Interviewer: The target is the tellurite resistance protein TerB from Halomonas, or possibly one domain of it, and the binder is a nanobody.

Target sequence: MIDSIQRFFNDFMVTEAGGKAATAPTLELATAALLFEVARADYHLDDSEVALLRDQLRRRFALEETDLDELLRLAREEAESAVDHYQFVSLVKEHFDYAQRCELVRMMWSLSLADGEQHHLEEHRIRRLAELLHVSHSDFIRAKLQVQEGTAD

Starting nanobody: QVQLVETGGGLVQAGGSLRLSCAASGSISRINSYGWFRQAPGKEREFVATILSYNGNTYYADSVKGRFTISRDNGKNMVYLQMHSLKPEDTAIYYCAASRLSAYDYSIWYNYWGQGTQVTVSS

Computed backbone of the complex, before any changes:
């Protein structure tokens, strides 16, 4: 699963970039998979929600459109498979510093509040993920307030 | 860990050119992007340019497009910012940064930072 992603990007970078790549974008996949987990909280994931998630990733990470499309396809498949999401949380905890984990929680709020309405199931999901990411309750709340005030971006 | 050291800053007349260099050392195999940011007195740090390791693509702030070029030296751990047509508003401390992600213009996604080099553009 993560190994499939790394093989895909490693093959692409070895053959397309003319040499060995420094890293595969597995951290971007983990980020996308956790965002899909939030978006699926109400049992529906439609094209408008995928478009919002895509826009968040495009605004934060420099990925070519085709790489972003493939990343989102793989992340959606991982989120839908009912596989234990602990592996993505673990990857993020290992490689993101605290400020970056807080920023991930802020991205989750940005996705959930995009239509200006509260979604209690999504809020519960974000809270659980923030706890697993070791983000404090005060920073979890601060992230929500930052998104509601429109100062986060 | 990763260490970044900038050189090449200085005083230049408006319309002039400078090239900044950033030497990267340490555990750089996991770095997927290098960027330049700048901070003018009394302002927040702002994005200038980024270059990706995995595909070589480059991205620029609108304010510097067509005037600045970011590049890497193949086989060496050097990142450059070539600056042309410099303006007084380009006066700032310029920072080299590195990320383990395909980072873009959000400074929070850059894990490592240099100490900065001063660029001053006189009118």

Where do they meet?

Designer: On a patch of target helices and loops that includes Leu27 and Glu28, the stretch from Arg58 to Glu64, and Phe96, Gln100 and Glu103. The nanobody reaches it with its CDR2 and CDR3 loops. Numbering is sequential along each chain, not by an antibody scheme. Every structure and binding effect here is a computed prediction, with no experimental measurement behind it.

Interviewer: The first round is L101V+Y104K, in CDR3. Binder Leu101 lies against target Leu27, Glu28, Phe61 and Phe96, and binder Tyr104 against Phe61 and Ala62. Does the nanobody hold on any differently?

Designer: Yes, it is predicted to hold on better, so this becomes the working design. Both new residues keep those contacts, and Lys104 adds a hydrogen bond to the backbone of target Arg58. Valine may fit the hydrophobic patch more neatly, but the replacements come together, so neither gets the credit.

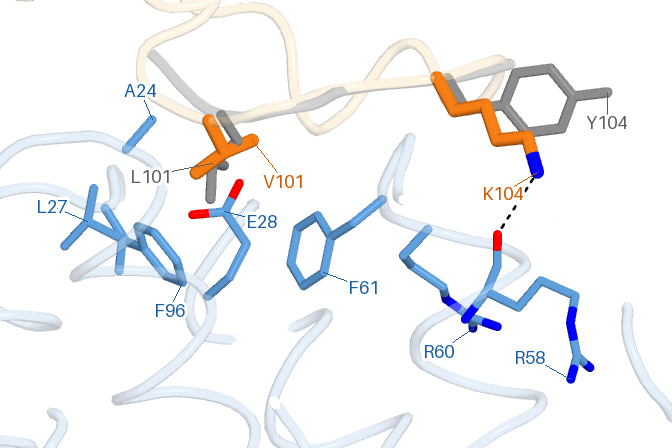
L101V+Y104K near target Leu27, Arg58, Phe61 and Phe96, with old side chains gray, new ones orange and target residues blue. Each close-up shows one of several predicted models, with close polar atoms joined by dashes; the description keeps to bonds found in a majority of the models.

Interviewer: Next is S102Y+N111Y. Binder Ser102 hydrogen-bonds to target Glu28 through both side chain and backbone, and pairs backbones with Ala62. Binder Asn111 hydrogen-bonds to Gln100. Does this retain, exceed or fall short of the working design's binding?

Designer: It falls far short in the prediction, which finds no reliable binding arrangement. Large rings may crowd these close polar contacts, though either replacement could be responsible.

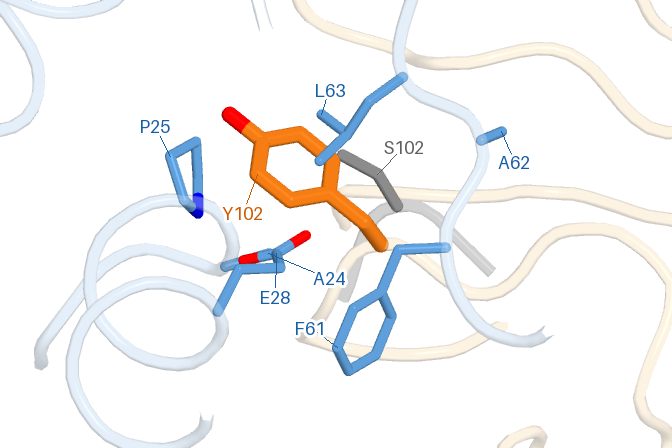
S102Y overlaid on the earlier design's pose, near target Glu28, Ala62 and Leu63.

Interviewer: Binder Ile108, in CDR3, rests against target Ala99 and Glu103, and its backbone hydrogen-bonds to Gln100. How does binding shift, if at all, with I108T?

Designer: Predicted binding hardly shifts, so isoleucine stays. Threonine keeps the backbone bond and leans on Gln100 instead. Its similarly branched shape may make it an adequate substitute.

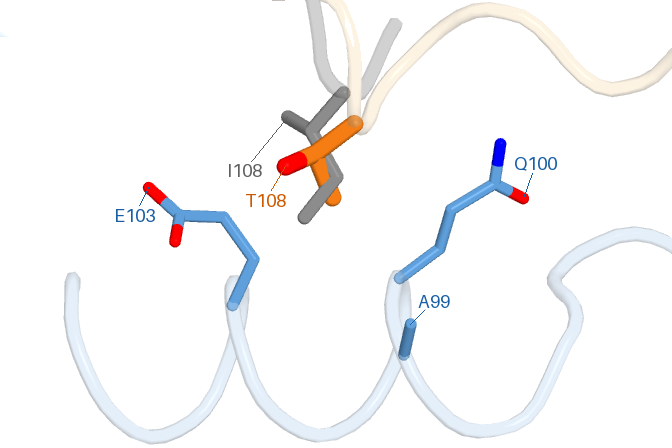
I108T beside target Ala99, Gln100 and Glu103.

Interviewer: And with I108D replacing that same isoleucine, does the hold change?

Designer: Yes, the modelled hold weakens. The backbone bond survives, but the side-chain packing goes. Aspartate offers little nonpolar surface, and its negative charge probably sits poorly near target Glu103.

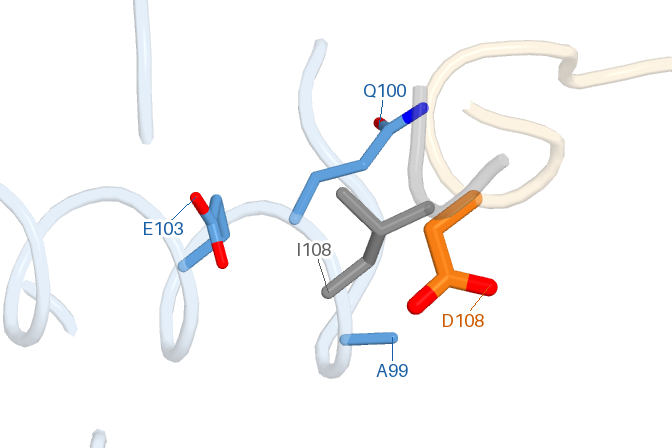
I108D beside target Ala99, Gln100 and Glu103.

Interviewer: Binder Lys104 touches target Phe61 and Ala62 and bonds to the Arg58 backbone. How does K104T compare with the working design?

Designer: It retains about the same predicted binding, and lysine stays. Threonine loses the hydrogen bond but keeps the other contacts, while binder Tyr54 settles against target Asp67. The lysine's bond therefore seems dispensable.

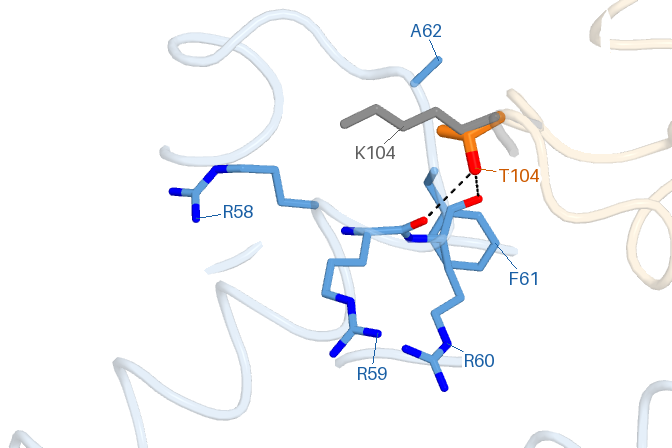
K104T beside target Arg58, Phe61 and Ala62.

Interviewer: Back to binder Asn111, the CDR3 residue bonded to target Gln100. Does N111D shift binding?

Designer: It shifts downward in the prediction, although aspartate still makes that bond. The contacts don't explain the drop. One possibility is that a negative charge is unwelcome near target Asp97.

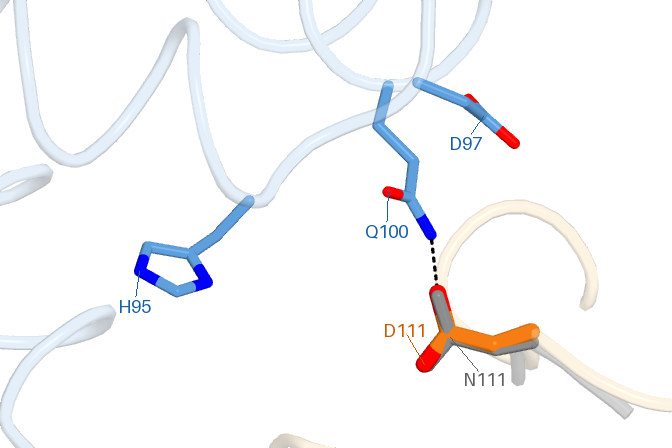
N111D near target His95, Asp97 and Gln100.

Interviewer: S102A removes the hydroxyl that binder Ser102 offers to target Glu28. Does the nanobody hold on differently?

Designer: Not really; the computed hold is much as before, and serine stays. Alanine preserves the backbone bonds to Glu28 and Ala62, which suggests the hydroxyl adds little.

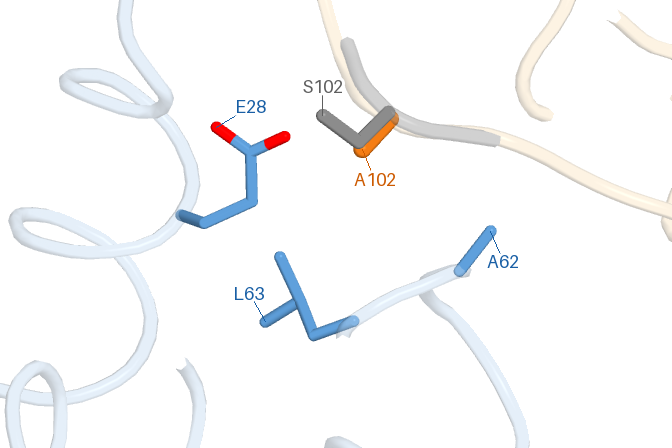
S102A beside target Glu28, Ala62 and Leu63.

Interviewer: Now Y59T+V101H. Binder Tyr59, in CDR2, touches target Ala62, and binder Val101 sits against Leu27, Glu28, Phe61 and Phe96. Is binding retained, exceeded or reduced?

Designer: It is predicted to fall far short, with no convincing docked structure. A larger, polar histidine may disrupt the hydrophobic patch, and threonine may be too short to reach Ala62. This round can't separate the two.

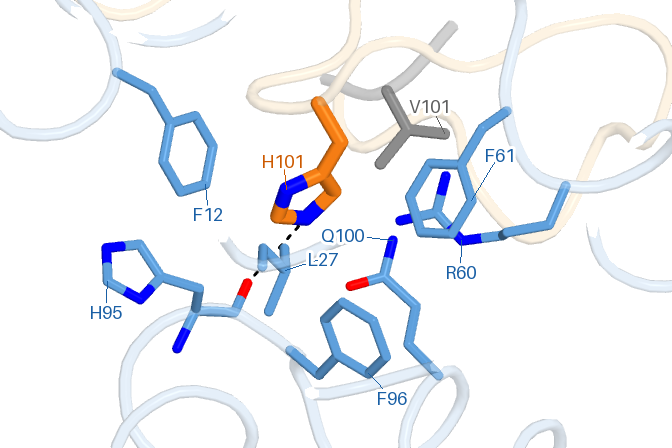
V101H near target Leu27, Phe61 and Phe96.

Interviewer: In CDR3, binder Tyr106 lies against target Arg60, while binder Trp109 spans Arg60, Phe61, Phe96, Gln100 and Glu103. Which way, if any, does Y106K+W109E move binding?

Designer: Sharply downward in the prediction, and the nanobody finds no dependable placement. Plausibly the cost comes from trading a broad aromatic surface for an acid near Glu103, but lysine near Arg60 could contribute too.

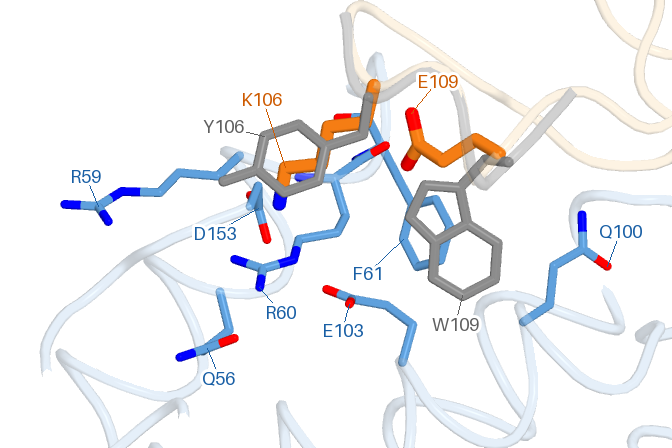
Y106K+W109E overlaid on the earlier design's pose, near target Arg60, Phe61, Gln100 and Glu103.

Interviewer: Binder Tyr54, in CDR2, only grazes target Leu63 and Asp67. Does Y54W alter the hold?

Designer: Yes, it is expected to hold on better, and Trp54 joins the working design. It contacts target Met13, Pro25, Leu63 and Asp67, and binder Asn32 gains a hydrogen bond to the Ala24 backbone. The larger ring probably covers nonpolar surface that tyrosine leaves open.

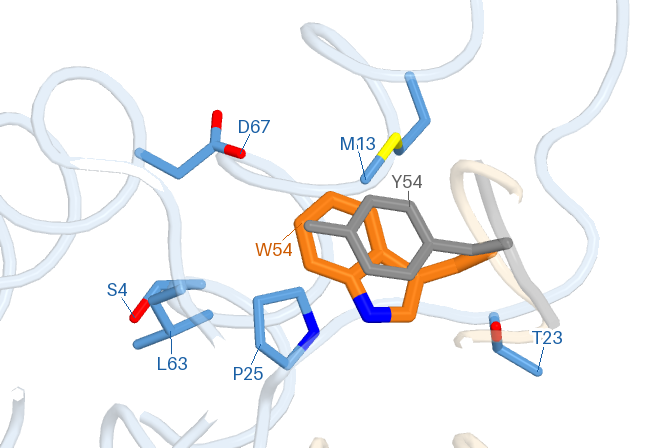
Y54W among target Met13, Pro25, Leu63 and Asp67.

Interviewer: S102K puts lysine in place of the binder serine bonded to target Glu28 and Ala62. Does it match, exceed or fall short of the working design?

Designer: Predicted binding falls far short. The backbone bonds remain, but no salt bridge forms with Glu28. Binder Trp54 loses Met13 and Leu63 and touches Arg7 instead, and the Asn32 bond disappears. The long side chain seems to disturb neighbouring contacts.

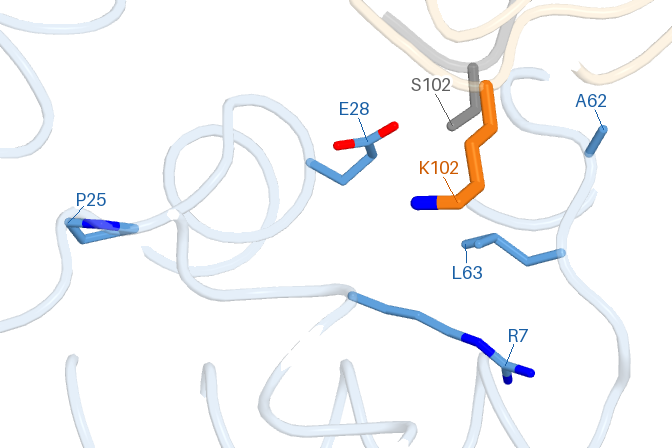
S102K near target Pro25, Glu28, Ala62 and Leu63.

Interviewer: What shift, if any, comes with I108V, which shortens the binder isoleucine lying against target Ala99 and Glu103?

Designer: An upward one in the prediction, so Val108 is carried forward. It touches Ala99, Gln100 and Glu103 and keeps its backbone bond. Binder Trp109 gains a backbone bond to Gln100, though Trp54 loses Asp67. Valine may let the loop settle closer while supplying more nonpolar surface than threonine or aspartate.

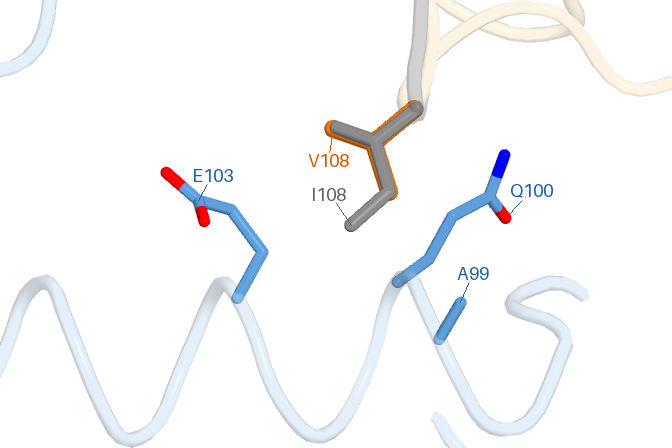
I108V beside target Ala99, Gln100 and Glu103.

Interviewer: Binder Asp105, in CDR3, just brushes target Arg59. Does D105L change the hold?

Designer: Not really; the predicted hold is about the same, so aspartate stays. Leucine is equally distant from Arg59, although binder Tyr106 now reaches it. Position 105 is probably too peripheral for this replacement to matter.

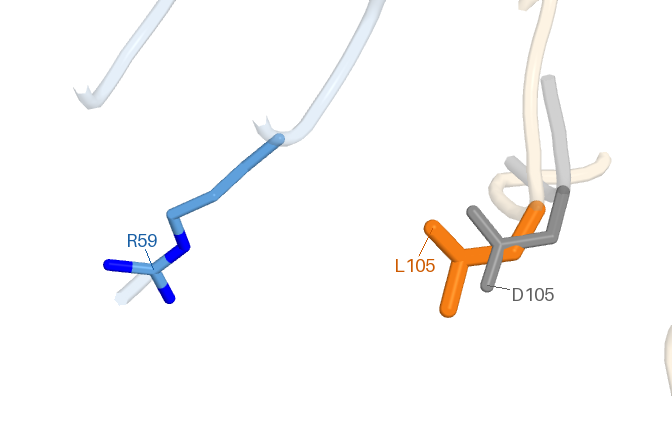
D105L near target Arg59.

Interviewer: Binder Arg100, also in CDR3, hydrogen-bonds to the backbone of target His95. Where does R100V stand against the working design?

Designer: It retains the computed binding without improving it, and arginine stays. Valine gives up the bond and nestles against target Leu27 and Phe96, apparently an even trade of polar for hydrophobic contact.

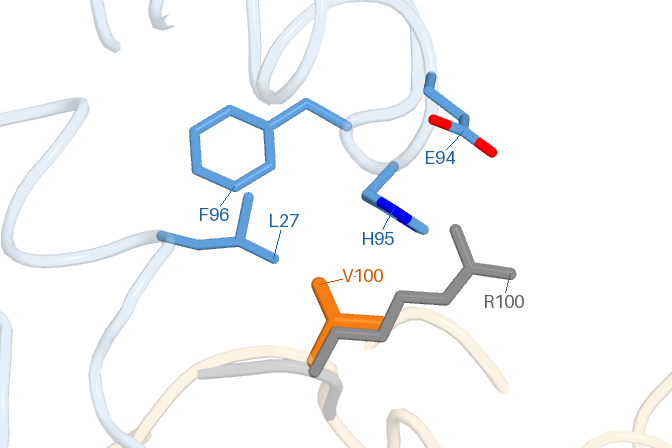
R100V near target Leu27, His95 and Phe96.

Interviewer: Binder Tyr110, in CDR3, makes only glancing contact with target Gln100. Does binding shift with Y110W?

Designer: It shifts upward in the prediction, and Trp110 enters the working design. Its own contacts don't explain this, since it too hardly meets Gln100. Elsewhere, binder Tyr59 gains a hydrogen bond to the Glu64 backbone and binder Lys104 reaches Arg59, so it may act indirectly, by shaping the loop.

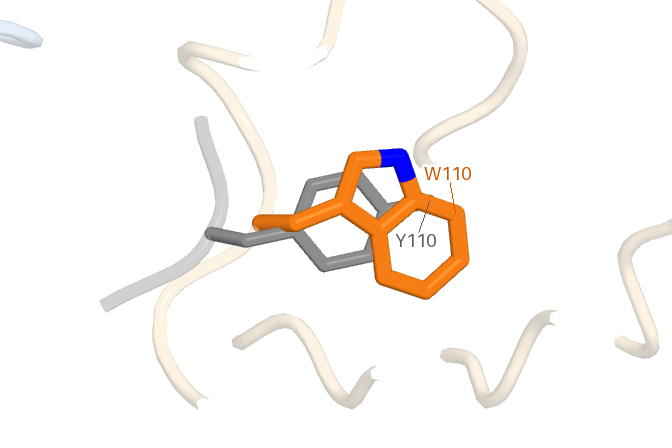
Y110W, with no target residue close enough to be drawn.

Interviewer: With Y106R, replacing the binder tyrosine that rests on target Arg60, is the hold any different?

Designer: The modelled hold is much the same, so tyrosine stays. Arginine still touches Arg60 and forms a salt bridge with target Glu103, but it sits close to the positive charges of Arg59 and Arg60. Attraction and repulsion may cancel.

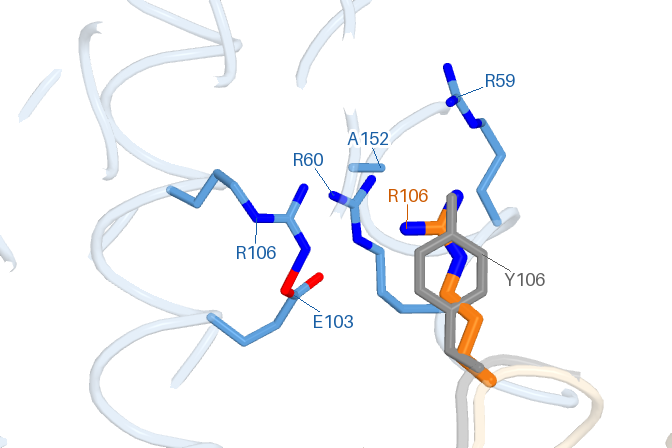
Y106R among target Arg59, Arg60 and Glu103.

Interviewer: S102I makes the binder serine beside target Glu28 and Ala62 a branched hydrophobic residue. Does that retain, exceed or fall short of the working design's binding?

Designer: It falls far short, by prediction. Isoleucine keeps the backbone bonds and presses against Glu28, Ala62 and Leu63, but binder Trp54 loses Leu63 and Tyr59 loses its bond to the Glu64 backbone. With alanine tolerated and lysine not, size looks like the problem.

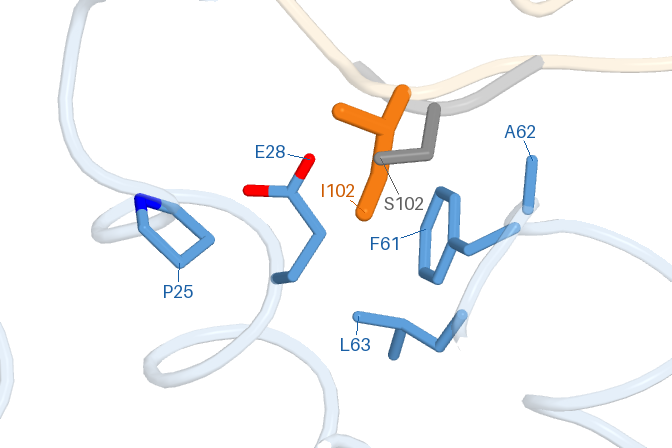
S102I among target Glu28, Ala62 and Leu63.

Interviewer: Take S29V+S102R. Binder Ser29, in CDR1, skims target Gly19, Ala21 and Ala22, and Ser102 has its bonds to Glu28 and Ala62. How does binding shift, if at all?

Designer: Steeply downward in the prediction. Val29 makes no consistent contact. Arg102 keeps the backbone bonds, touches Ala62 and Leu63 and forms a salt bridge with target Asp11, but the nanobody changes position, and Trp54 loses Thr23, Pro25 and Leu63. That fits crowding at position 102, though the pair doesn't isolate it.

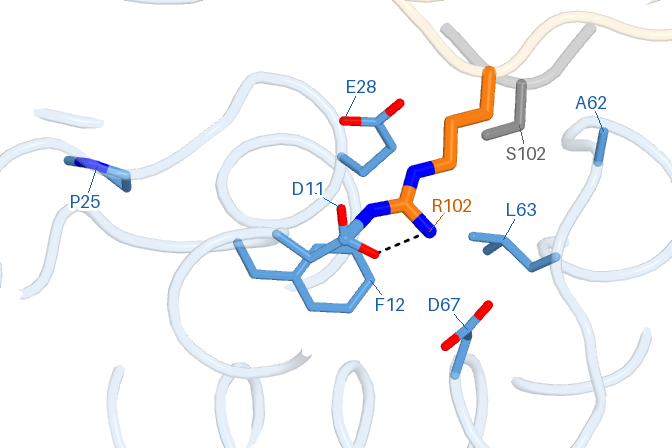
S102R near target Asp11, Glu28, Ala62 and Leu63.

Interviewer: Which design comes out best overall?

Designer: The one carrying Y54W+L101V+Y104K+I108V+Y110W. It is predicted to bind far better than the starting nanobody, with a confidently modelled interface.

Final sequence: QVQLVETGGGLVQAGGSLRLSCAASGSISRINSYGWFRQAPGKEREFVATILSWNGNTYYADSVKGRFTISRDNGKNMVYLQMHSLKPEDTAIYYCAASRVSAKDYSVWWNYWGQGTQVTVSS

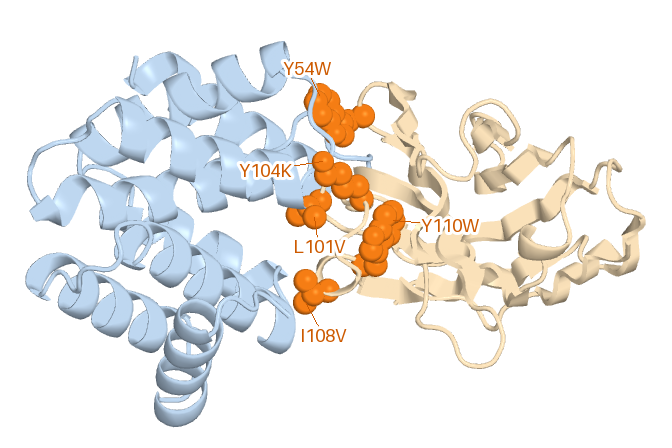
The whole final complex, with the target pale blue, the binder pale orange and side chains that differ from the start as orange spheres.

Interviewer: So what does this target want from a binder?

Designer: The predictions favor a close-fitting CDR3 over target Phe61 and Phe96. Binder Val101 and Trp109 cover that hydrophobic surface in the best design, though neither is tested alone. Position 102 needs a small residue, serine or alanine, with its backbone bonded to Glu28 and Ala62. At 108, compact, nonpolar valine does best, and at 111 neutral asparagine suits Gln100. Tryptophan is favored at 54, against Pro25 and Leu63, and at 110, perhaps indirectly. Binder positions 100, 104, 105 and 106 each tolerate the single alternative tried.

The predictions argue against bulk at 102 and aspartate at 108 or 111. Histidine at 101 and glutamate at 109 are suspect, on evidence from paired replacements only. And a new salt bridge or extra contact brings no assured gain in predicted binding when it comes with like charges nearby or displaces its neighbours.